Engineer: Which surface of our target, an acyl-homoserine-lactone synthase, does this minibinder cover?

Analyst: A broad patch of helices, loops and strands, with hydrophobic side chains among charged ones. The structures and binding effects we discuss are all computed, not measured.

Engineer: Here is the target: MAPQAQIYRAVFCRAKTDPYTVYALQRFRKSLFVDELGWDLTTFGDRESDQFDTDAAVHCALFKDDAIIGGFRALPTDTNYLVRDVFPQLATLRAYPSRADVWEISRFGVAPCTERLYLARVLYSLMFRFGHSRQATALVALADLTYERFLTRLGIRTRRYGPPQVIGTDRSGRNLRAVAGEIPLQDQNGEKFQQLLSLASKLDIQDEAHVRRSERISA

And the starting binder: MESVFDILLDDDSEEDVIEGLRRFIDFMFFVSRVLNGNEEESEEARRRRRRINPEEYLKLVGFV

This is the structural model for those sequences.
């Protein structure tokens, strides 16, 4: 059983202390988001990185054996983060968070493989376990309306910082709508959510990034 | 294990679910360009986006 349990493992890491894993994750991001999915992102050779890959970012790498097959990025909202900085207009009903216990999730994806829907669910489970490990009260992300519905159908309760707004148009002039979404972690109590959480309960998680910066760095 | 299509179905028609998944793909491409400061969609990106099976796309990616 130990060899089977070691097929999948996860690492939570930061670039400063584990640059090897973070660079491997950047290669995974290029392979998935640019090569497979066709996003027009800036690349650096075989890696993808952007301005939000700051020292404050914690990265999740999901491994199958020695290969990264999924991951996400988490940014604490008491530093710059994507949805507030790029889409400030979406928070018309409640202010965007600026708190160490609220995290933005981005660059969330899994490799194209036969078990990809299962792995995506495992990655959601890891995302919630990350939040719990940081005693986070909520996760935040940019979402369109179809994806918001998909999350609800997976059993994940969500809230909005404002009503849907048009953020642009596609090539045919059709409106593209987004919400600034919140996943309140203390309000997730449905059976589907608990089943989702259980998917990573036996997964080996190496948390290399669980450092209390305020206790070590504060003057 | 439910498919993405089955997860999204409710009282919606199959055509409405497919349209919603296509809008999701268009959204992800748009946001990726905005985040990277690219103003135009390349011809290759447009062809890739149009060929993608919408159900498979959502199996692979969530938050931008």
């Amino acid at each position: 059983m130990a060899p089977q349990a070691q097929i999948y493992r996860a690492v939570f890491c930061r670039a400063k202390t584990d640059p090897y894993t973070v660079y491997a994750l950047q290669r995974f991001r290029k392979s998935l988001f640019v090569d497979e999915l066709g996003w027009d992102l800036t690349t650096f050779g075989d890696r993808e990185s952007d301005q939000f890959d700051t020292d404050a970012a914690v990265h999740c790498a999901l491994f199958k054996d020695d290969a990264i097959i999924g991951g996400f990025r988490a940014l604490p909202t008491d530093t710059n983060y994507l949805v507030r900085d790029v889409f400030p207009q979406l928070a018309t009903l409640r202010a965007y968070p600026s708190r160490a216990d609220v995290w933005e999730i981005s660059r969330f994806g899994v490799a194209p493989c036969t078990e990809r829907l299962y792995l995506a669910r495992v990655l959601y489970s890891l995302m919630f376990r990350f939040g719990h490990s940081r005693q986070a009260t909520a996760l935040v992300a940019l979402a369109d309306l179809t994806y918001e519905r998909f999350l609800t159908r997976l059993g994940i309760r969500t809230r909005r910082y404002g009503p849907p707004q048009v953020i642009g148009t596609d090539r045919s002039g059709r409106n593209l709508r987004a919400v600034a979404g919140e996943i309140p972690l203390q309000d997730q109590n449905g059976e589907k959510f608990q089943q989702l959480l259980s998917l990573a309960s036996k997964l080996d998680i190496q948390d290399e990034a669980h450092v209390r910066r305020s206790e070590r760095i504060s003057a | 294990m439910e498919s993405v299509f089955d997860i999204l179905l409710d009282d919606d028609s199959e055509e409405d679910v497919i349209e919603g998944l296509r809008r999701f793909i268009d959204f992800m491409f748009f946001v990726s360009r905005v985040l990277n400061g690219n103003e135009e969609e390349s011809e290759e990106a447009r062809r890739r986006r149009r060929r993608i099976n919408p159900e498979e796309y959502l199996k692979l990616v969530g938050f931008v």

Each mutant is built on and compared with the template, the best binder so far. Rate E56D+V61L as a modification to binding.

Analyst: Harmful, the prediction says. At binder position 56, the shorter Asp loses the salt bridge to target Arg116. In the binder's strand, Val61 rests on target Phe33, Leu37 and Trp39, whereas Leu meets Leu117 and Phe150 instead. Either change could be responsible, and the starting binder remains the template.

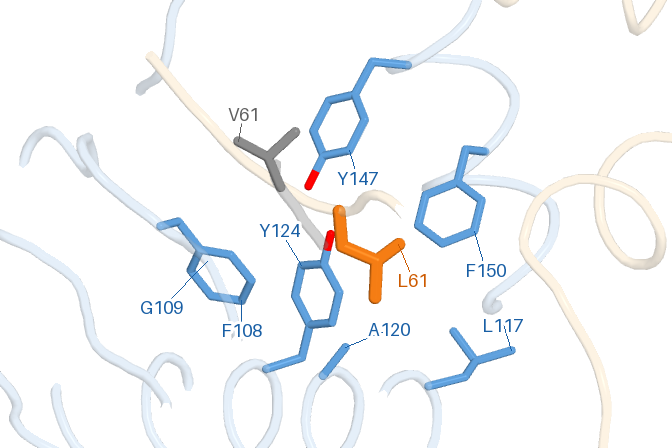
V61L near target Leu117 and Phe150, with the old side chain gray, the new one orange and target residues blue. Dashes in these pictures mark polar contacts in a single prediction; the description keeps to bonds found in a majority of the models.

Engineer: Is M28A positive, negative or null for affinity?

Analyst: Positive, as modelled, so it becomes the template. In the binder's second helix, Ala28 touches target Trp39 just as Met did. The contacts don't explain the gain, though a small, helix-friendly residue may sit more easily against that ring.

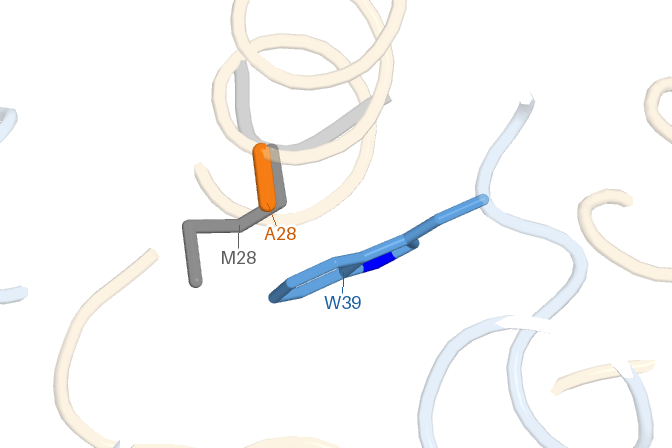
M28A beside target Trp39.

Engineer: How does E41F+L60S change binding?

Analyst: It is predicted to erode it. Binder Ser60 keeps the backbone hydrogen bond to target Val110 but loses leucine's packing on Val110 and Pro112, perhaps for lack of reach. In a binder loop, Glu41 only grazes target Arg171, and Phe finds no lasting partner.

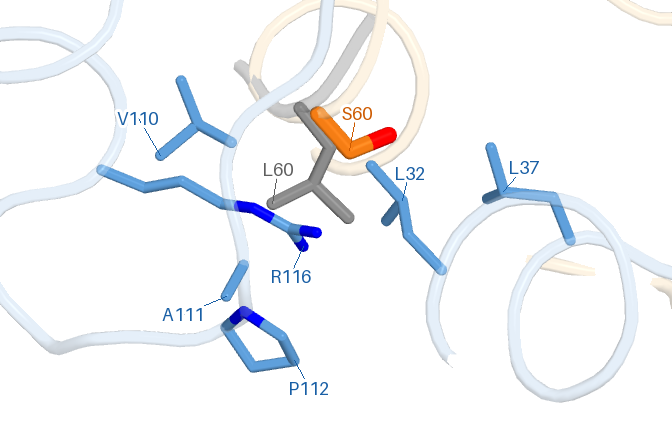
L60S near target Val110, Pro112 and Arg116.

Engineer: Would D26E+R33E+N36Y help or hurt the interaction?

Analyst: Hurt badly, with no reliable bound arrangement predicted. In the template's second helix, Asp26 lies near target Asp170, Arg33 rests on target Asp40, and Asn36 hydrogen-bonds to Asp40 and Thr42. Added negative charge and a bulky ring could both disturb this acidic region, but their effects can't be separated.

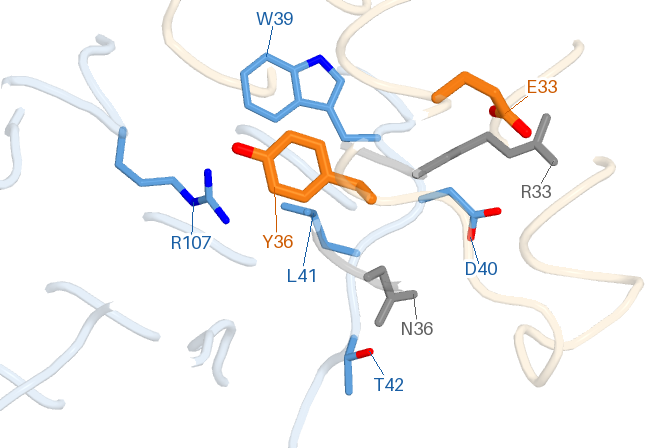
N36Y and R33E overlaid on the template's pose, near target Asp40, Leu41 and Thr42.

Engineer: What is your rating of F29V+G62I+F63M?

Analyst: Very harmful, by prediction. Binder Val29 retains little of phenylalanine's contact with target Trp39. Ile62 touches target Leu37 and Trp39 but loses glycine's backbone pairing with Phe108. Binder Met63 stays in the hydrophobic pocket of Phe63, yet misses target Met127 and Leu151. Poorer strand pairing and thinner packing may both contribute.

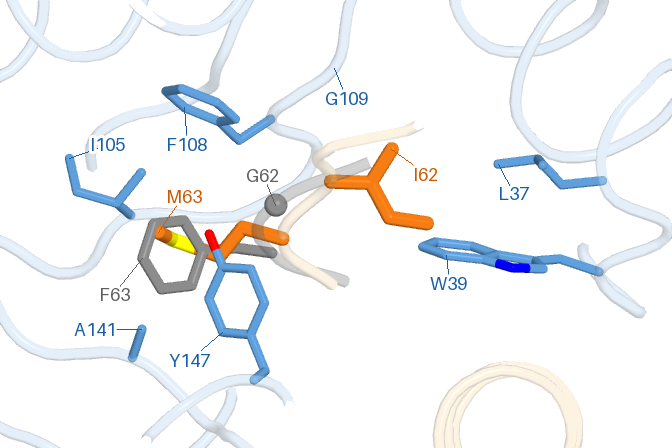
F63M and G62I among target Trp39, Ile105, Phe108 and Tyr147.

Engineer: Positive, negative or null for L8E+I52N?

Analyst: Negative for computed affinity. Leu8, in the binder's first helix, lies against target Arg149 and Phe150. Glu gives up that packing, and its backbone bonds to Arg153 instead of Arg149. Binder Asn52 keeps isoleucine's contact with target Leu37 and adds a hydrogen bond, so I suspect the lost leucine.

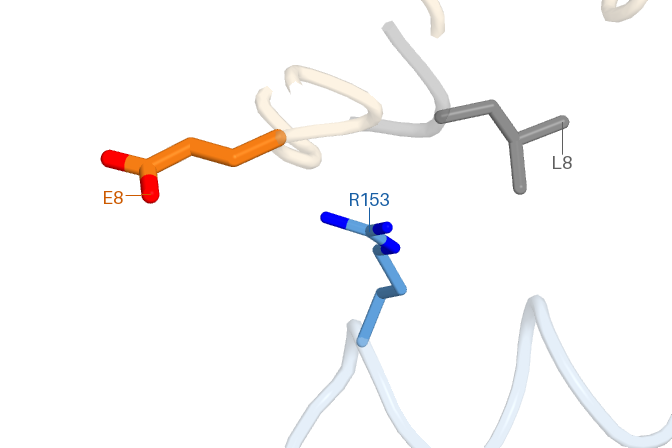
L8E near target Arg153, with the old binder overlaid on the new pose.

Engineer: What does N36D do?

Analyst: It severely erodes predicted binding. Binder Asp36 still bonds to target Thr42, but loses the hydrogen bond to the backbone of Asp40. Asparagine's amide can donate such a bond and a carboxylate cannot. The new charge may also repel Asp40.

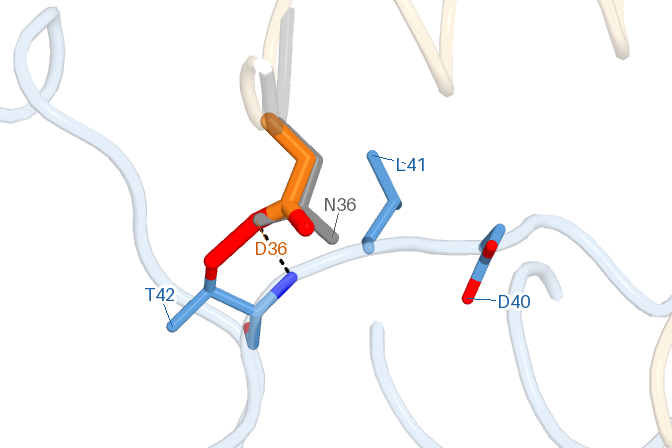
N36D beside target Asp40, Leu41 and Thr42.

Engineer: Does K59E+L60R help or hurt?

Analyst: It is expected to help, and becomes the template. In the binder's fourth helix, Glu59 replaces a positive charge beside target Arg116 with a salt bridge, although binder Glu56 loses its own. Arg60 keeps leucine's packing on target Val110 and Pro112, and adds a salt bridge to Glu36. Better charge matching probably explains the pair's gain.

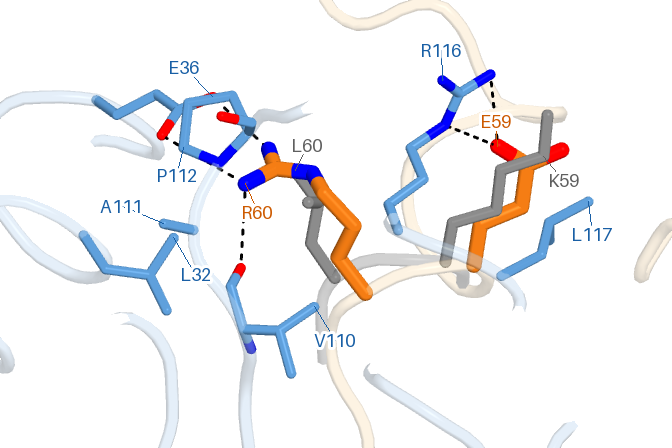
L60R and K59E with target Glu36, Val110, Pro112 and Arg116.

Engineer: How would you rate E40Q?

Analyst: Most likely neutral in the model, so the template stands. This binder loop residue only brushes target Asp40 as either Glu or Gln, and is probably too distant for its charge to matter.

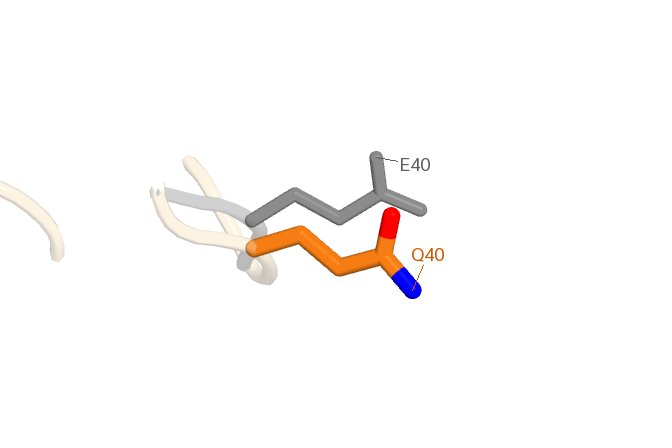
E40Q, with no target residue near enough to draw.

Engineer: Which way does E59P move affinity?

Analyst: The predicted effect is negative. Binder Pro59 keeps target Leu117 and adds Ala120 and Phe150, but forfeits the Arg116 salt bridge. Proline also lacks the backbone NH that helices use for hydrogen bonding, so it may strain the fourth helix.

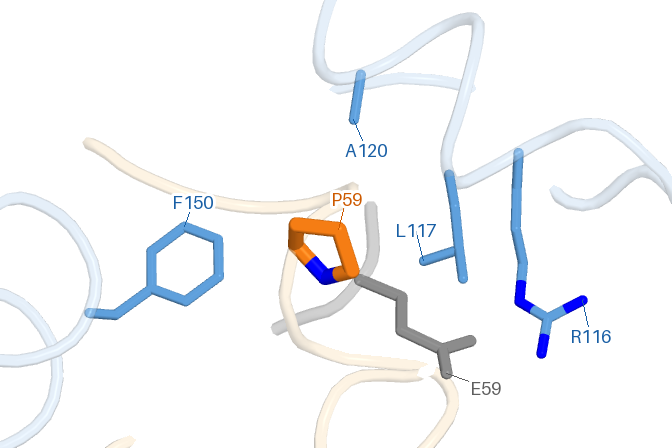
E59P near target Arg116, Leu117, Ala120 and Phe150.

Engineer: Explain how L35G changes binding.

Analyst: It erodes it drastically, leaving no trustworthy predicted complex. Binder Leu35 rests on target Leu82. Glycine removes that hydrophobic contact and may also loosen the second helix, which carries much of the interface.

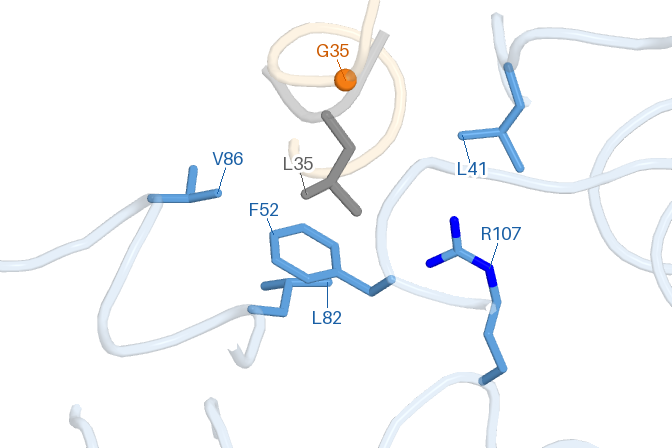
L35G near target Leu41, Leu82 and Val86.

Engineer: Would V34W help or hurt?

Analyst: Hurt, according to the prediction. Binder Val34 skims target Val86 and Phe87, while Trp presses on Val86. Elsewhere, binder Ser32 loses its packing on target Asp40, and the first helix's contacts shift. The large ring may nudge the binder out of place.

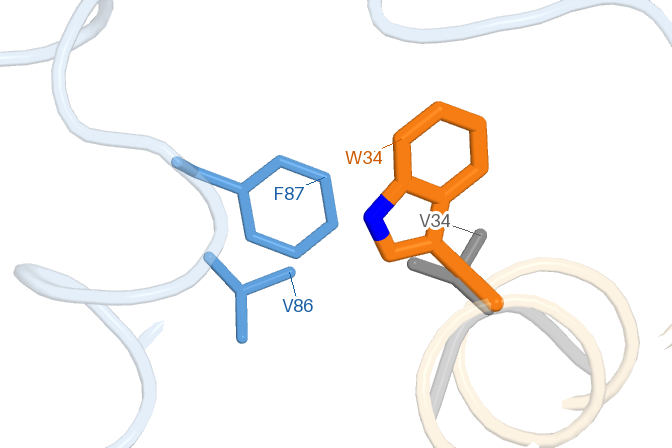
V34W beside target Val86 and Phe87.

Engineer: Rate S32G+Y57S+F63Y for me.

Analyst: Harmful, as computed. Binder Gly32 loses serine's packing on target Trp39 and its hydrogen bond to Asp40. Binder Ser57 gives up tyrosine's hold on Trp39 and hardly reaches Leu37. Tyr63 keeps phenylalanine's pocket contacts and adds target Ser106. The shrunken side chains look responsible, though burying a hydroxyl could also cost something.

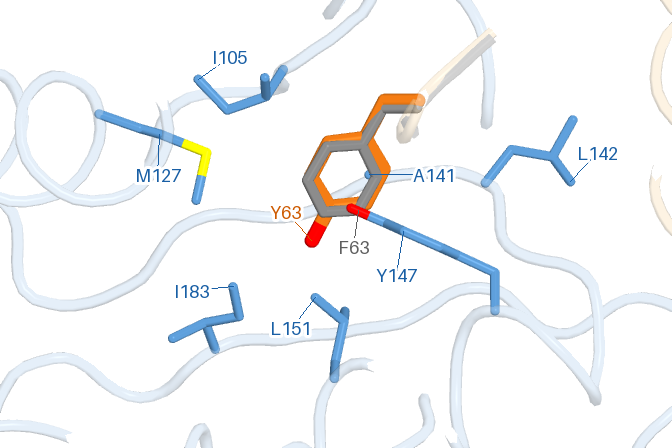
F63Y among target Ile105, Met127, Tyr147 and Leu151.

Engineer: Is D12E positive, negative or null?

Analyst: Null for predicted affinity, so we keep the template. Either acid in this binder loop forms a salt bridge with target Arg149, and the extra length seems unimportant.

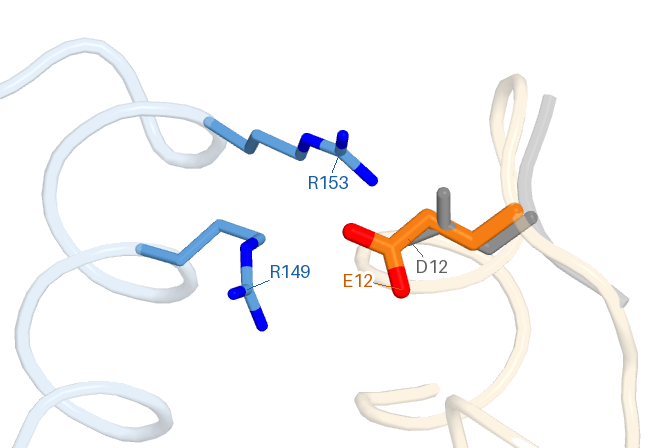
D12E near target Arg149 and Arg153.

Engineer: What does E41Y+R49Q+Y57H do to binding?

Analyst: It leaves modelled binding about as is, and isn't carried forward. Binder His57 preserves tyrosine's packing on target Leu37 and Trp39, along with the hydrogen bond to Trp39. Binder Tyr41 settles against target Arg171, which Glu only grazes, and Gln49 makes faint contacts where Arg has no steady ones. These additions seem to bring little.

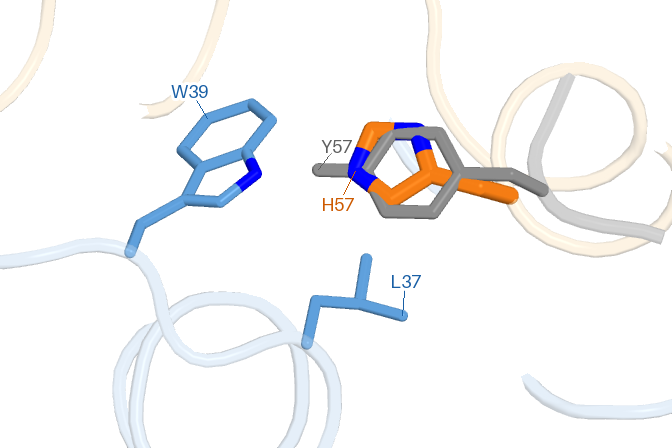
Y57H beside target Leu37 and Trp39.

Engineer: Help or hurt for D12K+S32A+Y57F?

Analyst: Help, the prediction says, making this the template. Binder Lys12 trades a salt bridge with target Arg149 for packing beside a like charge. Ala32 and Phe57 lose their hydrogen bonds but keep hydrophobic contacts around target Trp39, while binder Leu8 gains target Thr146. Nonpolar groups may suit the Trp39 patch, but no single mutation can take the credit.

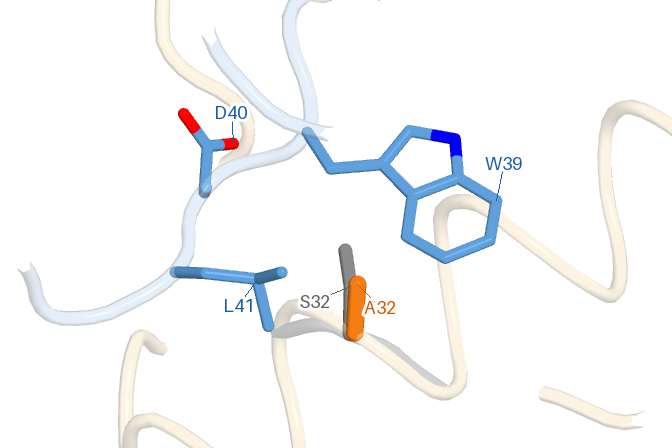
S32A beside target Trp39, Asp40 and Leu41.

Engineer: How do you rate F27E+A45L?

Analyst: Very harmful, with no dependable complex predicted. Binder Phe27 nestles among target Leu142, Ala143, Asp144, Ile167 and Ala178, so Glu would put a charge in a largely hydrophobic site beside another acid. That is the likelier cause, as binder Ala45 scarcely meets the target, although Leu could crowd Gly38 and Asp40 there.

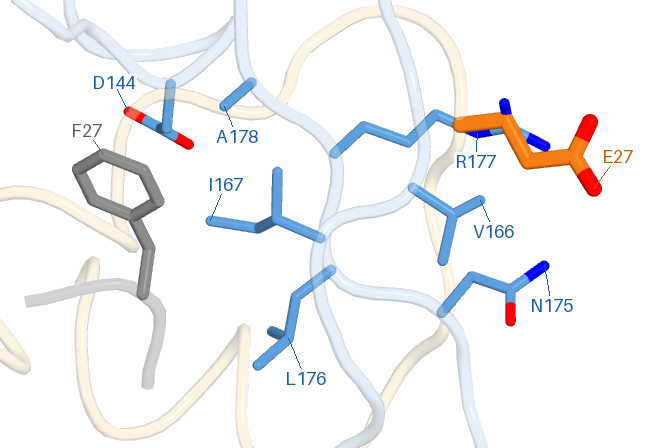
F27E overlaid on the template's pose, near target Asp144, Ile167 and Ala178.

Engineer: Is A32E+G62E positive, negative or null for affinity?

Analyst: Negative, by prediction. Binder Glu32 keeps alanine's contacts and adds a salt bridge to target Arg107. Glu62 keeps the backbone pairing with target Phe108 and pushes in among Phe108, Tyr124 and Tyr147, hydrogen-bonding to Tyr124. Stripping water from these acids may cost more than the new bonds repay.

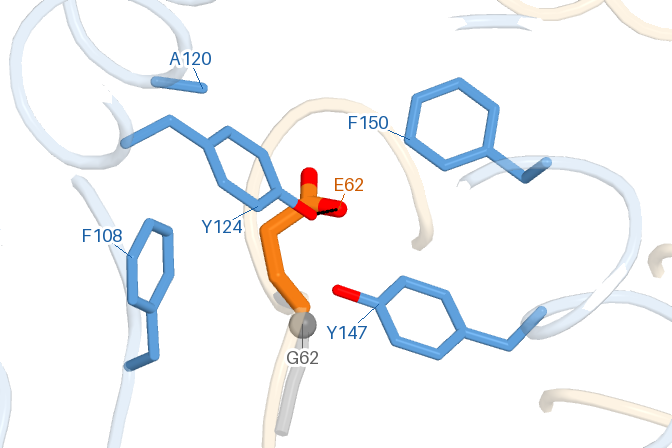
G62E among target Phe108, Tyr124 and Tyr147.

Engineer: So which design is best overall?

Analyst: The one carrying D12K+M28A+S32A+Y57F+K59E+L60R, predicted to bind far better than the start, with a confidently modelled interface: MESVFDILLDDKSEEDVIEGLRRFIDFAFFVARVLNGNEEESEEARRRRRRINPEEFLERVGFV

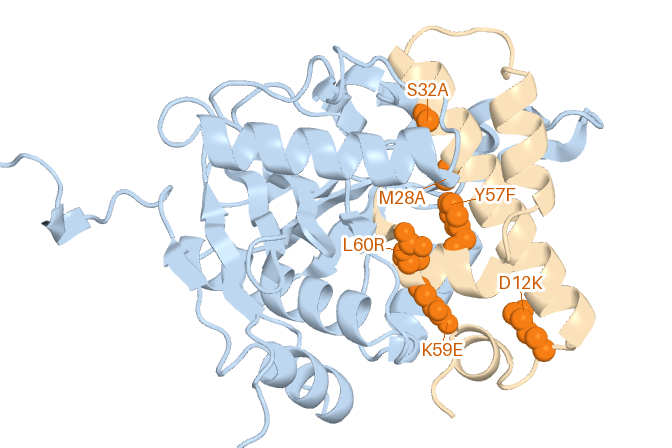
The whole final complex, with the target pale blue, the binder pale orange and side chains changed from the start as orange spheres.

Engineer: What does this target want from a binder?

Analyst: The predictions favor hydrophobic anchors: binder Leu8 on target Phe150, Phe27 against Leu142 and Ile167, Leu35 on Leu82, and Phe63 in the pocket by Ile105 and Met127. Around target Trp39, they favor alanines at binder positions 28 and 32, a ring at 57, and keeping Phe29 and Val61. The binder's strand pairs with target Arg107 and Phe108, and fares best with Gly62.

Among the binder's polar residues, they favor the neutral amide of Asn36 at target Asp40 and Thr42, and the combination of Glu59 facing target Arg116 with Arg60 facing Glu36. Binder positions 12, 40 and 49 look tolerant.

They disfavor an acid at binder position 36, glycine at 35, tryptophan at 34 and proline at 59. On the evidence of combined mutants only, they also argue against acids at 8, 27, 32 and 62, and serine at 57 or 60.